User: The target is a methyltransferase domain from Corynebacterium: MNHDFEQFYASQDQVWSGNPNENLVNALGDVPPGTALDIGCGEGADVKWLHDQGWVVTGIDPSATAIERTRAKCPEATLHVGTFEELELGTYDLIVASYVPLAKDAGKKLKACLNDGGKLVLLHHEFPLHQAPEDYLMPHNAHELLGGEWDIKVTKKQRSVQHGKGKHHKDDLLLTATVREHAK

The starting minibinder is: QELSLFKQLYEAAKNAKTFEELMERLREIIKENPDEFDGDDDSLDLLDRHLLRFLLRIFEFNRSQ

A model of the two together, with the target as the first chain:
Amino acid sequence: MNHDFEQFYASQDQVWSGNPNENLVNALGDVPPGTALDIGCGEGADVKWLHDQGWVVTGIDPSATAIERTRAKCPEATLHVGTFEELELGTYDLIVASYVPLAKDAGKKLKACLNDGGKLVLLHHEFPLHQAPEDYLMPHNAHELLGGEWDIKVTKKQRSVQHGKGKHHKDDLLLTATVREHAK
Amino acid sequence: QELSLFKQLYEAAKNAKTFEELMERLREIIKENPDEFDGDDDSLDLLDRHLLRFLLRIFEFNRSQ
Repeated sequence: MNHDFEQFYASQDQVWSGNPNENLVNALGDVPPGTALDIGCGEGADVKWLHDQGWVVTGIDPSATAIERTRAKCPEATLHVGTFEELELGTYDLIVASYVPLAKDAGKKLKACLNDGGKLVLLHHEFPLHQAPEDYLMPHNAHELLGGEWDIKVTKKQRSVQHGKGKHHKDDLLLTATVREHAK
Repeated sequence: QELSLFKQLYEAAKNAKTFEELMERLREIIKENPDEFDGDDDSLDLLDRHLLRFLLRIFEFNRSQ
């Protein structure tokens, strides 16, 4: 457990916005609910939203404080303290990771954790050319790292900062992917 | 020479040894890039919250390895 990160969470009443991610909401609003895994669920805004849409939600986050805040917000969710890489997990119709790093080789476990016809959704910043992180599975390198057994679509999305002090662009990449079925 | 803003932020998260060192480096980067962060403030509130979330998780990911 990283004590410094837990102290940061514990020193704040609310670290994140409390609102579900708009681009995730837009991508999933019409998808029939099933079981969902939210990797790096934070304080549970997306977990709560998925639950309210009818999903049976599992949330995971390495911060115990984040998990307890998610539990208070959505007691119906199944919640675990840990990383995707270290936890033993079930299978899901939807796996979501928003603004969190995944190991470069996460595709094998992601495939094992998806039900037939299940969907992977990754949401990350669009980084400038030649400066994107290469040490993690990201939308920009997913075709290479996941490979040809996945059907991958990457779409550019924008977020507006309605107010606040940052002025840099809020361009995102939304990845949706499914595992291709073998003909036999 | 001079790294881009995103490269500086990513390298800070990747290389910081302690949480305090990370926070100090992030504030320094904000202060050094006034065109991106609207003036002479070094508050972490000037970073996009999703970007900050990602940077903190990189820091945690690298320390757990």

How does it sit on the target?

Reply: All structures and binding changes here come from computational prediction, not laboratory measurement. The binder's third helix supplies much of the interface. Its Phe54 nestles among target residues including Tyr99, Val100, Pro101 and Phe127, and its Arg57 forms a salt bridge with target Asp61. Just before that helix, binder Asp48 pairs with target Arg159. The first helix lies along the target's loop from Phe127 to Tyr136, and the second meets target Asp4 and Phe8.

User: Would one expect editing binder tyrosine 10 to histidine and arginine 53 to isoleucine to weaken binding?

Reply: No, comparable binding is expected. His10 hydrogen bonds to target Tyr136 instead of Asp135. Ile53 trades a hydrogen bond to target Gly40 for nonpolar contact with Phe8 and Val15. The starting design remains the parent, on which further edits are made.

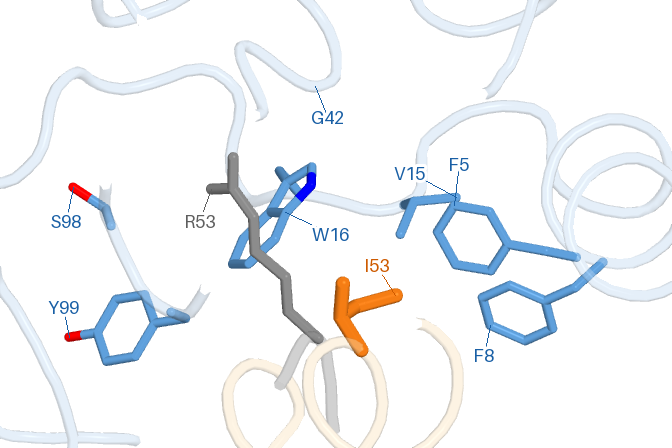
Arginine 53 to isoleucine, with the old side chain gray, the new one orange, and target residues including Phe8, Val15 and Trp16 blue. These views use one predicted model apiece and draw its polar contacts as dashes; only those that persist from model to model count as bonds in the text.

User: Is the mutant with lysine 14 to leucine and leucine 56 to glutamate a weaker or stronger partner?

Reply: Weaker, the prediction suggests. Leu14 loses the salt bridge to target Asp135. Glu56 loses target Trp16 and puts a charge against Phe5 and Phe8, whose rings probably prefer a nonpolar neighbor. Either edit could be responsible.

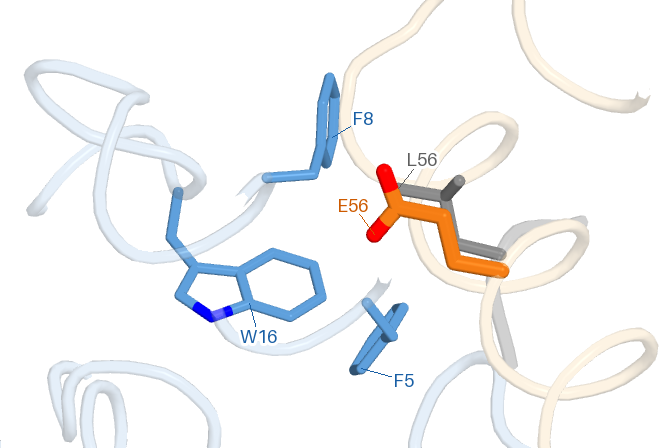
Leucine 56 to glutamate, with target Phe5, Phe8 and Trp16.

User: Would you keep or drop lysine 7 to threonine, leucine 51 to phenylalanine, leucine 52 to proline and glutamate 60 to arginine?

Reply: Drop them; predicted binding suffers greatly. The binder can no longer be placed reliably, so there are no new contacts to read. In the parent, Leu51 rests on target His125 and Glu60 on target Asn2 and Phe5. Proline may disrupt the third helix, but its effect is not isolated.

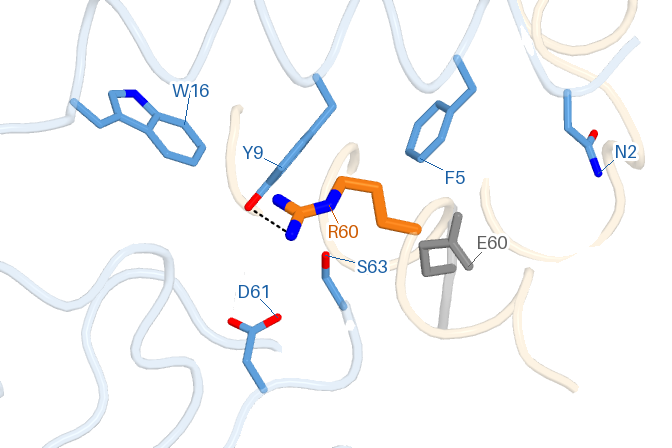
Glutamate 60 to arginine, with target residues including Asn2, Phe5 and Tyr9.

User: Do histidine 50 to phenylalanine and phenylalanine 54 to aspartate bring stronger binding than the parent's?

Reply: No, modelled binding weakens. Phe50 still touches target Tyr99 and Arg159 and adds His163, but Asp54 retains only His124 from its target pocket. Replacing a large ring with a small, charged group in mostly nonpolar surroundings is the likelier cause.

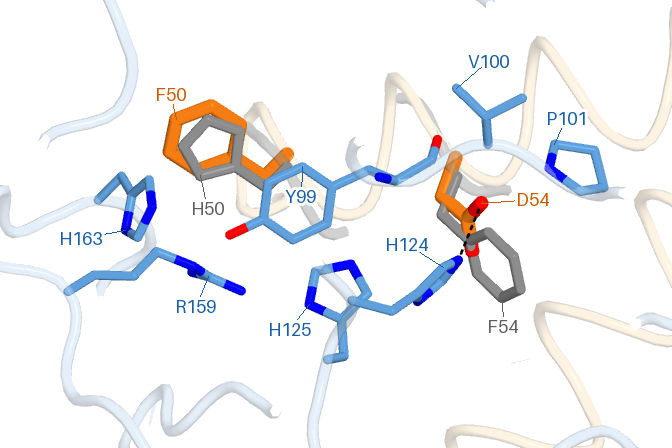
Phenylalanine 54 to aspartate and histidine 50 to phenylalanine, with target residues including Tyr99, His124 and Arg159.

User: Should arginine 49 to lysine with phenylalanine 59 to tyrosine bind less well than the parent?

Reply: No, similar binding is anticipated. Both third-helix positions only graze the target in the parent. Lys49 now reaches target His163 and Tyr59 hydrogen bonds to target Asn2, while binder Arg57 loses target Gly40 and Val100.

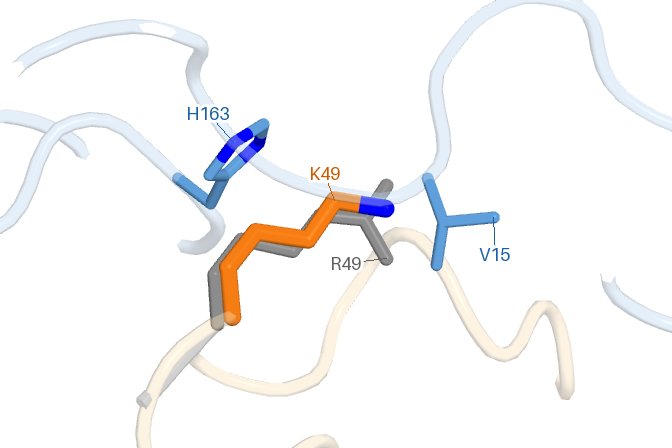
Arginine 49 to lysine, with target Val15 and His163.

User: Do phenylalanine 19 to lysine, leucine 46 to glutamine, arginine 53 to lysine and arginine 63 to glutamine make a weaker or stronger partner?

Reply: Neither, by prediction, although the binder shifts. Position 19 moves from target Asp4 and Phe8 to Phe5, and Gln46 makes a backbone hydrogen bond with target Gly164. Lys53 bonds to the backbones of target Gly40 and Ser98, while Gln63 has no lasting contact.

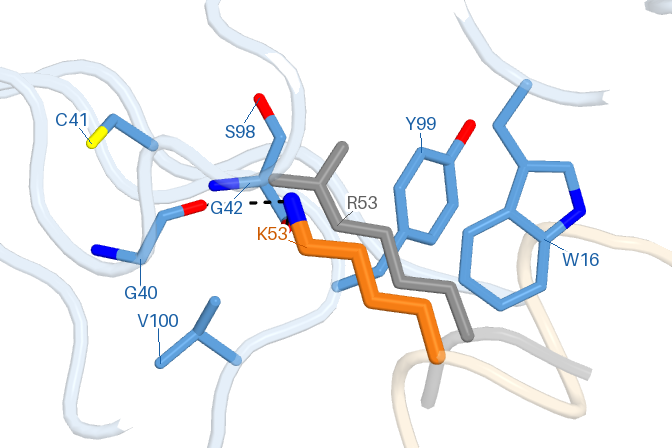
Arginine 53 to lysine, with target residues including Trp16, Gly40 and Ser98.

User: Would you keep the mutant with aspartate 48 to glutamine and phenylalanine 61 to valine, or drop it?

Reply: Drop it; computed binding falls sharply, and no dependable arrangement emerges. Neutral glutamine cannot reproduce the salt bridge to target Arg159, and valine offers less surface to target Pro101, Ala103 and Tyr136. Either loss could matter.

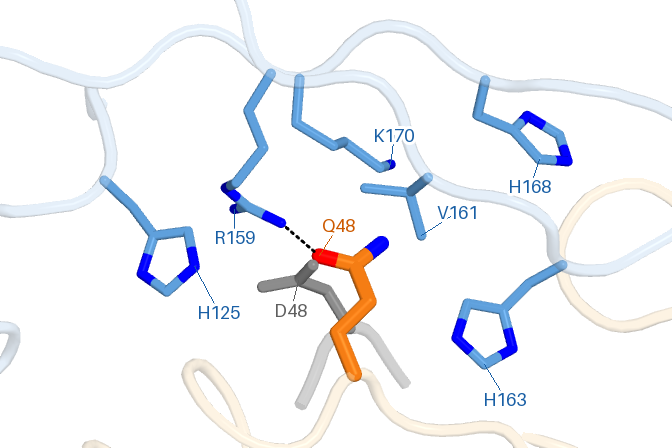
Aspartate 48 to glutamine, with target residues including His125 and Arg159.

User: Does leucine 46 to aspartate with histidine 50 to serine strengthen binding?

Reply: No, predicted binding about matches the parent's. Asp46, in the loop, gives up contact with target Lys165. Ser50 stays against target Tyr99 and hydrogen bonds to His125 and Arg159, so a small polar group seems an adequate substitute for the ring.

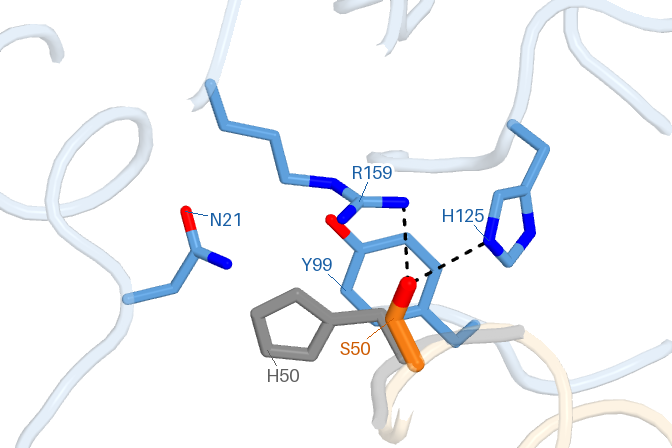
Histidine 50 to serine, with target Asn21, Tyr99, His125 and Arg159.

User: Would one anticipate weaker binding from glutamate 36 to tryptophan and histidine 50 to glycine?

Reply: No, it is expected to be comparable. Trp36 exchanges a backbone hydrogen bond with target Lys167 for contact with His168 and His169. Gly50 hardly reaches target Tyr99, again suggesting that the binder's histidine is dispensable.

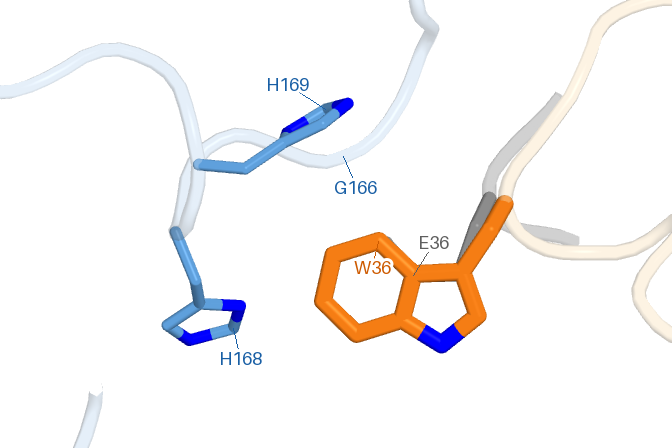
Glutamate 36 to tryptophan, with target Gly166, His168 and His169.

User: Is the mutant with arginine 53 to lysine and arginine 63 to methionine weaker or stronger?

Reply: Apparently neither, as modelled. Lys53 preserves the positive charge and the contacts with target Trp16 and Gly40, adding a hydrogen bond to the backbone of Ser98. Binder position 63 stays at the fringe of the interface.

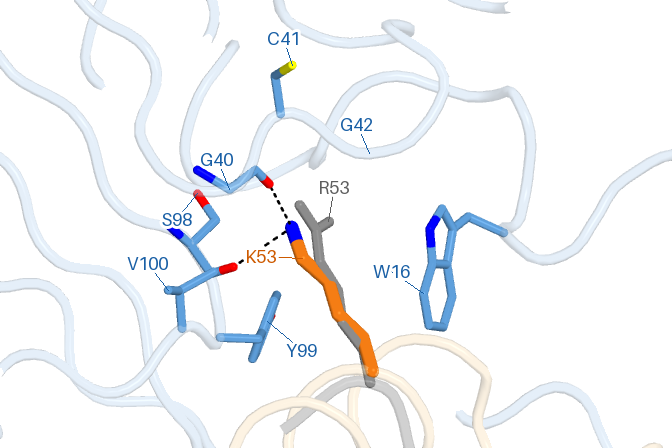
Arginine 53 to lysine, with target residues including Trp16, Gly40 and Ser98.

User: Would you keep or drop serine 4 to leucine with glutamate 60 to alanine?

Reply: Keep it; predicted binding improves, and this becomes the parent. Leu4 loses serine's hydrogen bond to target Gln131 but still lies against it, and the backbones of binder Leu5 and Lys7 now bond to that glutamine. Ala60 leaves target Asn2 but stays on Phe5. The new backbone bonds may help, as may removing a charge beside an aromatic ring.

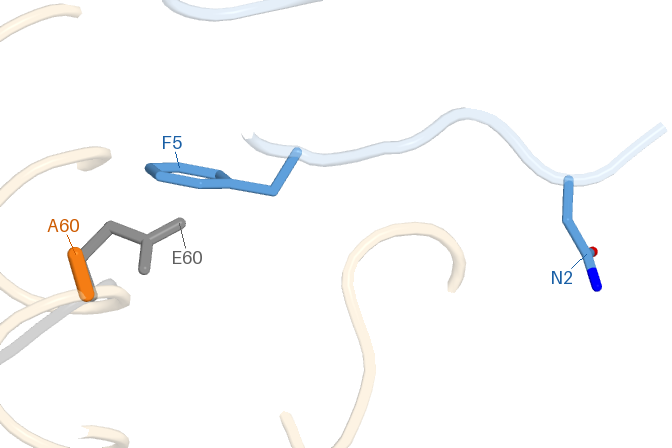
Glutamate 60 to alanine, with target Asn2 and Phe5.

User: Do glutamine 1 to glycine, leucine 4 to serine, lysine 7 to alanine and glutamate 20 to lysine improve on this parent?

Reply: No, computed binding weakens. Ser4 regains its hydrogen bond to target Gln131, but binder Leu5, Phe6 and Ala7 lose their backbone bonds to it. Positions 1 and 20 make no steady contact before or after, so the looser hold on that glutamine is a plausible cause.

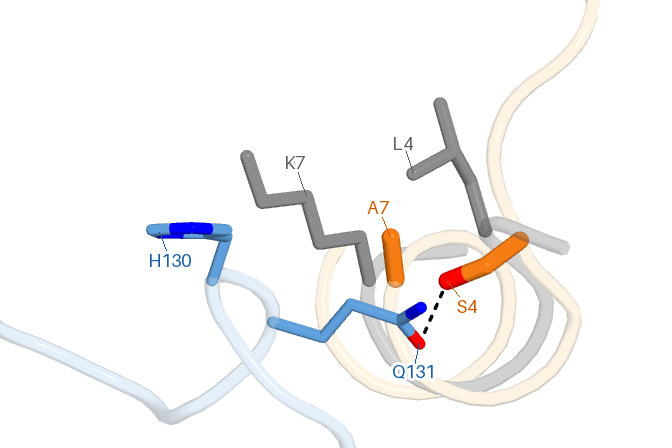
Leucine 4 to serine and lysine 7 to alanine, with target His130 and Gln131.

User: Would one expect leucine 46 to glutamine with phenylalanine 61 to arginine to bind less well?

Reply: No, better binding is expected, and both edits carry forward. Arg61 keeps the ring's contacts with target Pro101 and Tyr136 and adds a salt bridge to Glu85, a good use of a long chain with a charged tip. Position 46 goes from brushing target Lys165 to a backbone hydrogen bond with Gly166. Gln46 also appears in an earlier neutral mutant, which points toward Arg61 without isolating it.

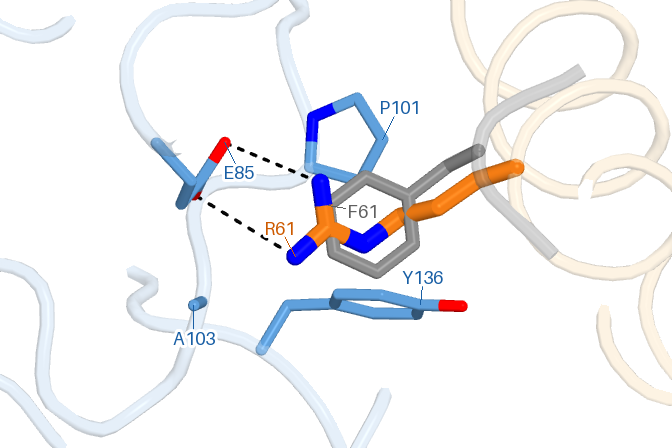
Phenylalanine 61 to arginine, with target Glu85, Pro101, Ala103 and Tyr136.

User: Do aspartate 48 to tyrosine, arginine 53 to lysine, phenylalanine 54 to isoleucine and arginine 57 to glutamine make a weaker or stronger partner?

Reply: Far weaker, the prediction indicates, with no trustworthy placement. The edits remove the charges that pair with target Arg159 and Asp61, along with the ring filling the pocket by Tyr99. Lys53 is tolerated in earlier mutants, so suspicion falls on the other three.

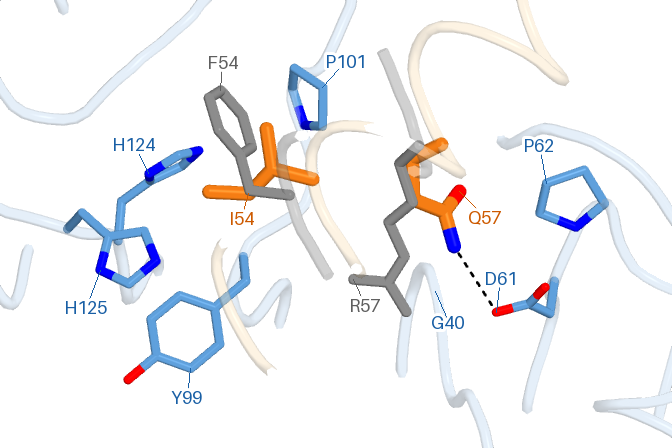
Arginine 57 to glutamine and phenylalanine 54 to isoleucine, with target residues including Asp61, Tyr99 and Pro101.

User: Would you keep or drop lysine 7 to alanine, phenylalanine 19 to leucine, methionine 23 to isoleucine and isoleucine 58 to valine?

Reply: Keep them; modelled binding improves, giving a new parent. The contacts explain little. Ala7 still holds target Gln131, Ile23 target Phe8, and Val58 target Pro101 and Tyr136. Leu19 leaves target Asp4 but keeps Phe5 and Phe8. A new salt bridge between binder Asp41 and target Lys165 may contribute.

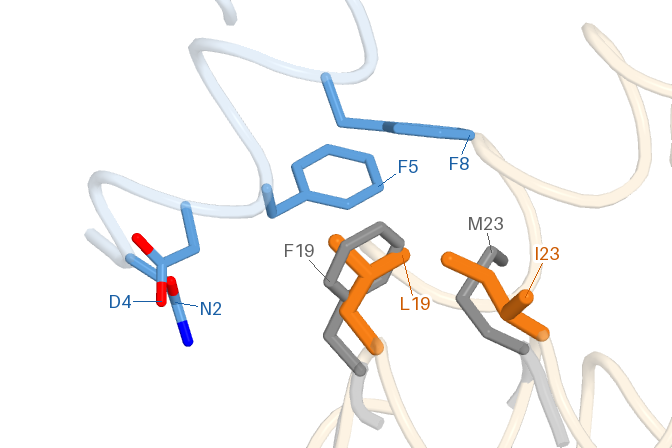
Phenylalanine 19 to leucine and methionine 23 to isoleucine, with target Asn2, Asp4, Phe5 and Phe8.

User: Does glutamine 1 to glycine with phenylalanine 6 to isoleucine bring stronger binding?

Reply: No, predicted binding weakens, so the parent stands. Position 1 stays clear of the target. Phe6 spreads across target His125, Phe127, Pro128, Gln131, His168 and His169, whereas Ile6 reaches only His125 and Phe127. The broad ring probably fits this surface better.

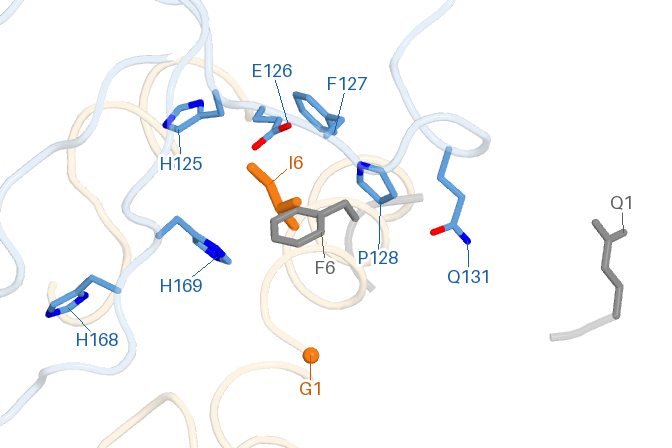
Phenylalanine 6 to isoleucine and glutamine 1 to glycine, with target residues including His125, Phe127 and Gln131.

User: Which design is best overall?

Reply: The current parent, which is predicted to bind far better than the start, with a confidently modelled interface. It carries Leu4, Ala7, Leu19, Ile23, Gln46, Val58, Ala60 and Arg61.

Its sequence is: QELLLFAQLYEAAKNAKTLEELIERLREIIKENPDEFDGDDDSLDQLDRHLLRFLLRVFARNRSQ

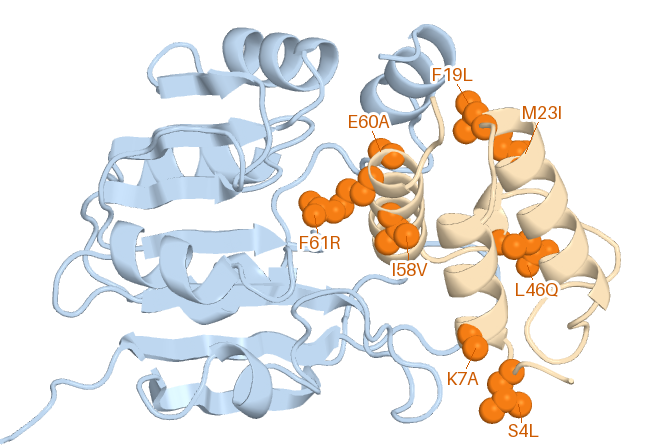
The final complex, with the target pale blue, the binder pale orange, and side chains that differ from the start as orange spheres.

User: What does this target want from a binder?

Reply: The predictions favor aromatic rings at binder position 54, in the target pocket around Tyr99 and Pro101, and at position 6, against target Phe127. They also favor matched charges: binder Asp48 with target Arg159, Arg57 with target Asp61, Arg61 with target Glu85, and probably Lys14 with target Asp135. Nonpolar side chains at binder positions 19, 23, 56 and 60 suit the target's Phe5 and Phe8 patch, and the better designs have Leu4 alongside backbone hydrogen bonds to target Gln131. Binder positions 50, 53 and 63 tolerate variety.

Because the edits come in groups, these preferences are inferences. On that footing, the predictions argue against acidic residues at binder positions 54 and 56, proline within the third helix, losing the rings at 6 and 54, and neutralizing the charges at 48 and 57.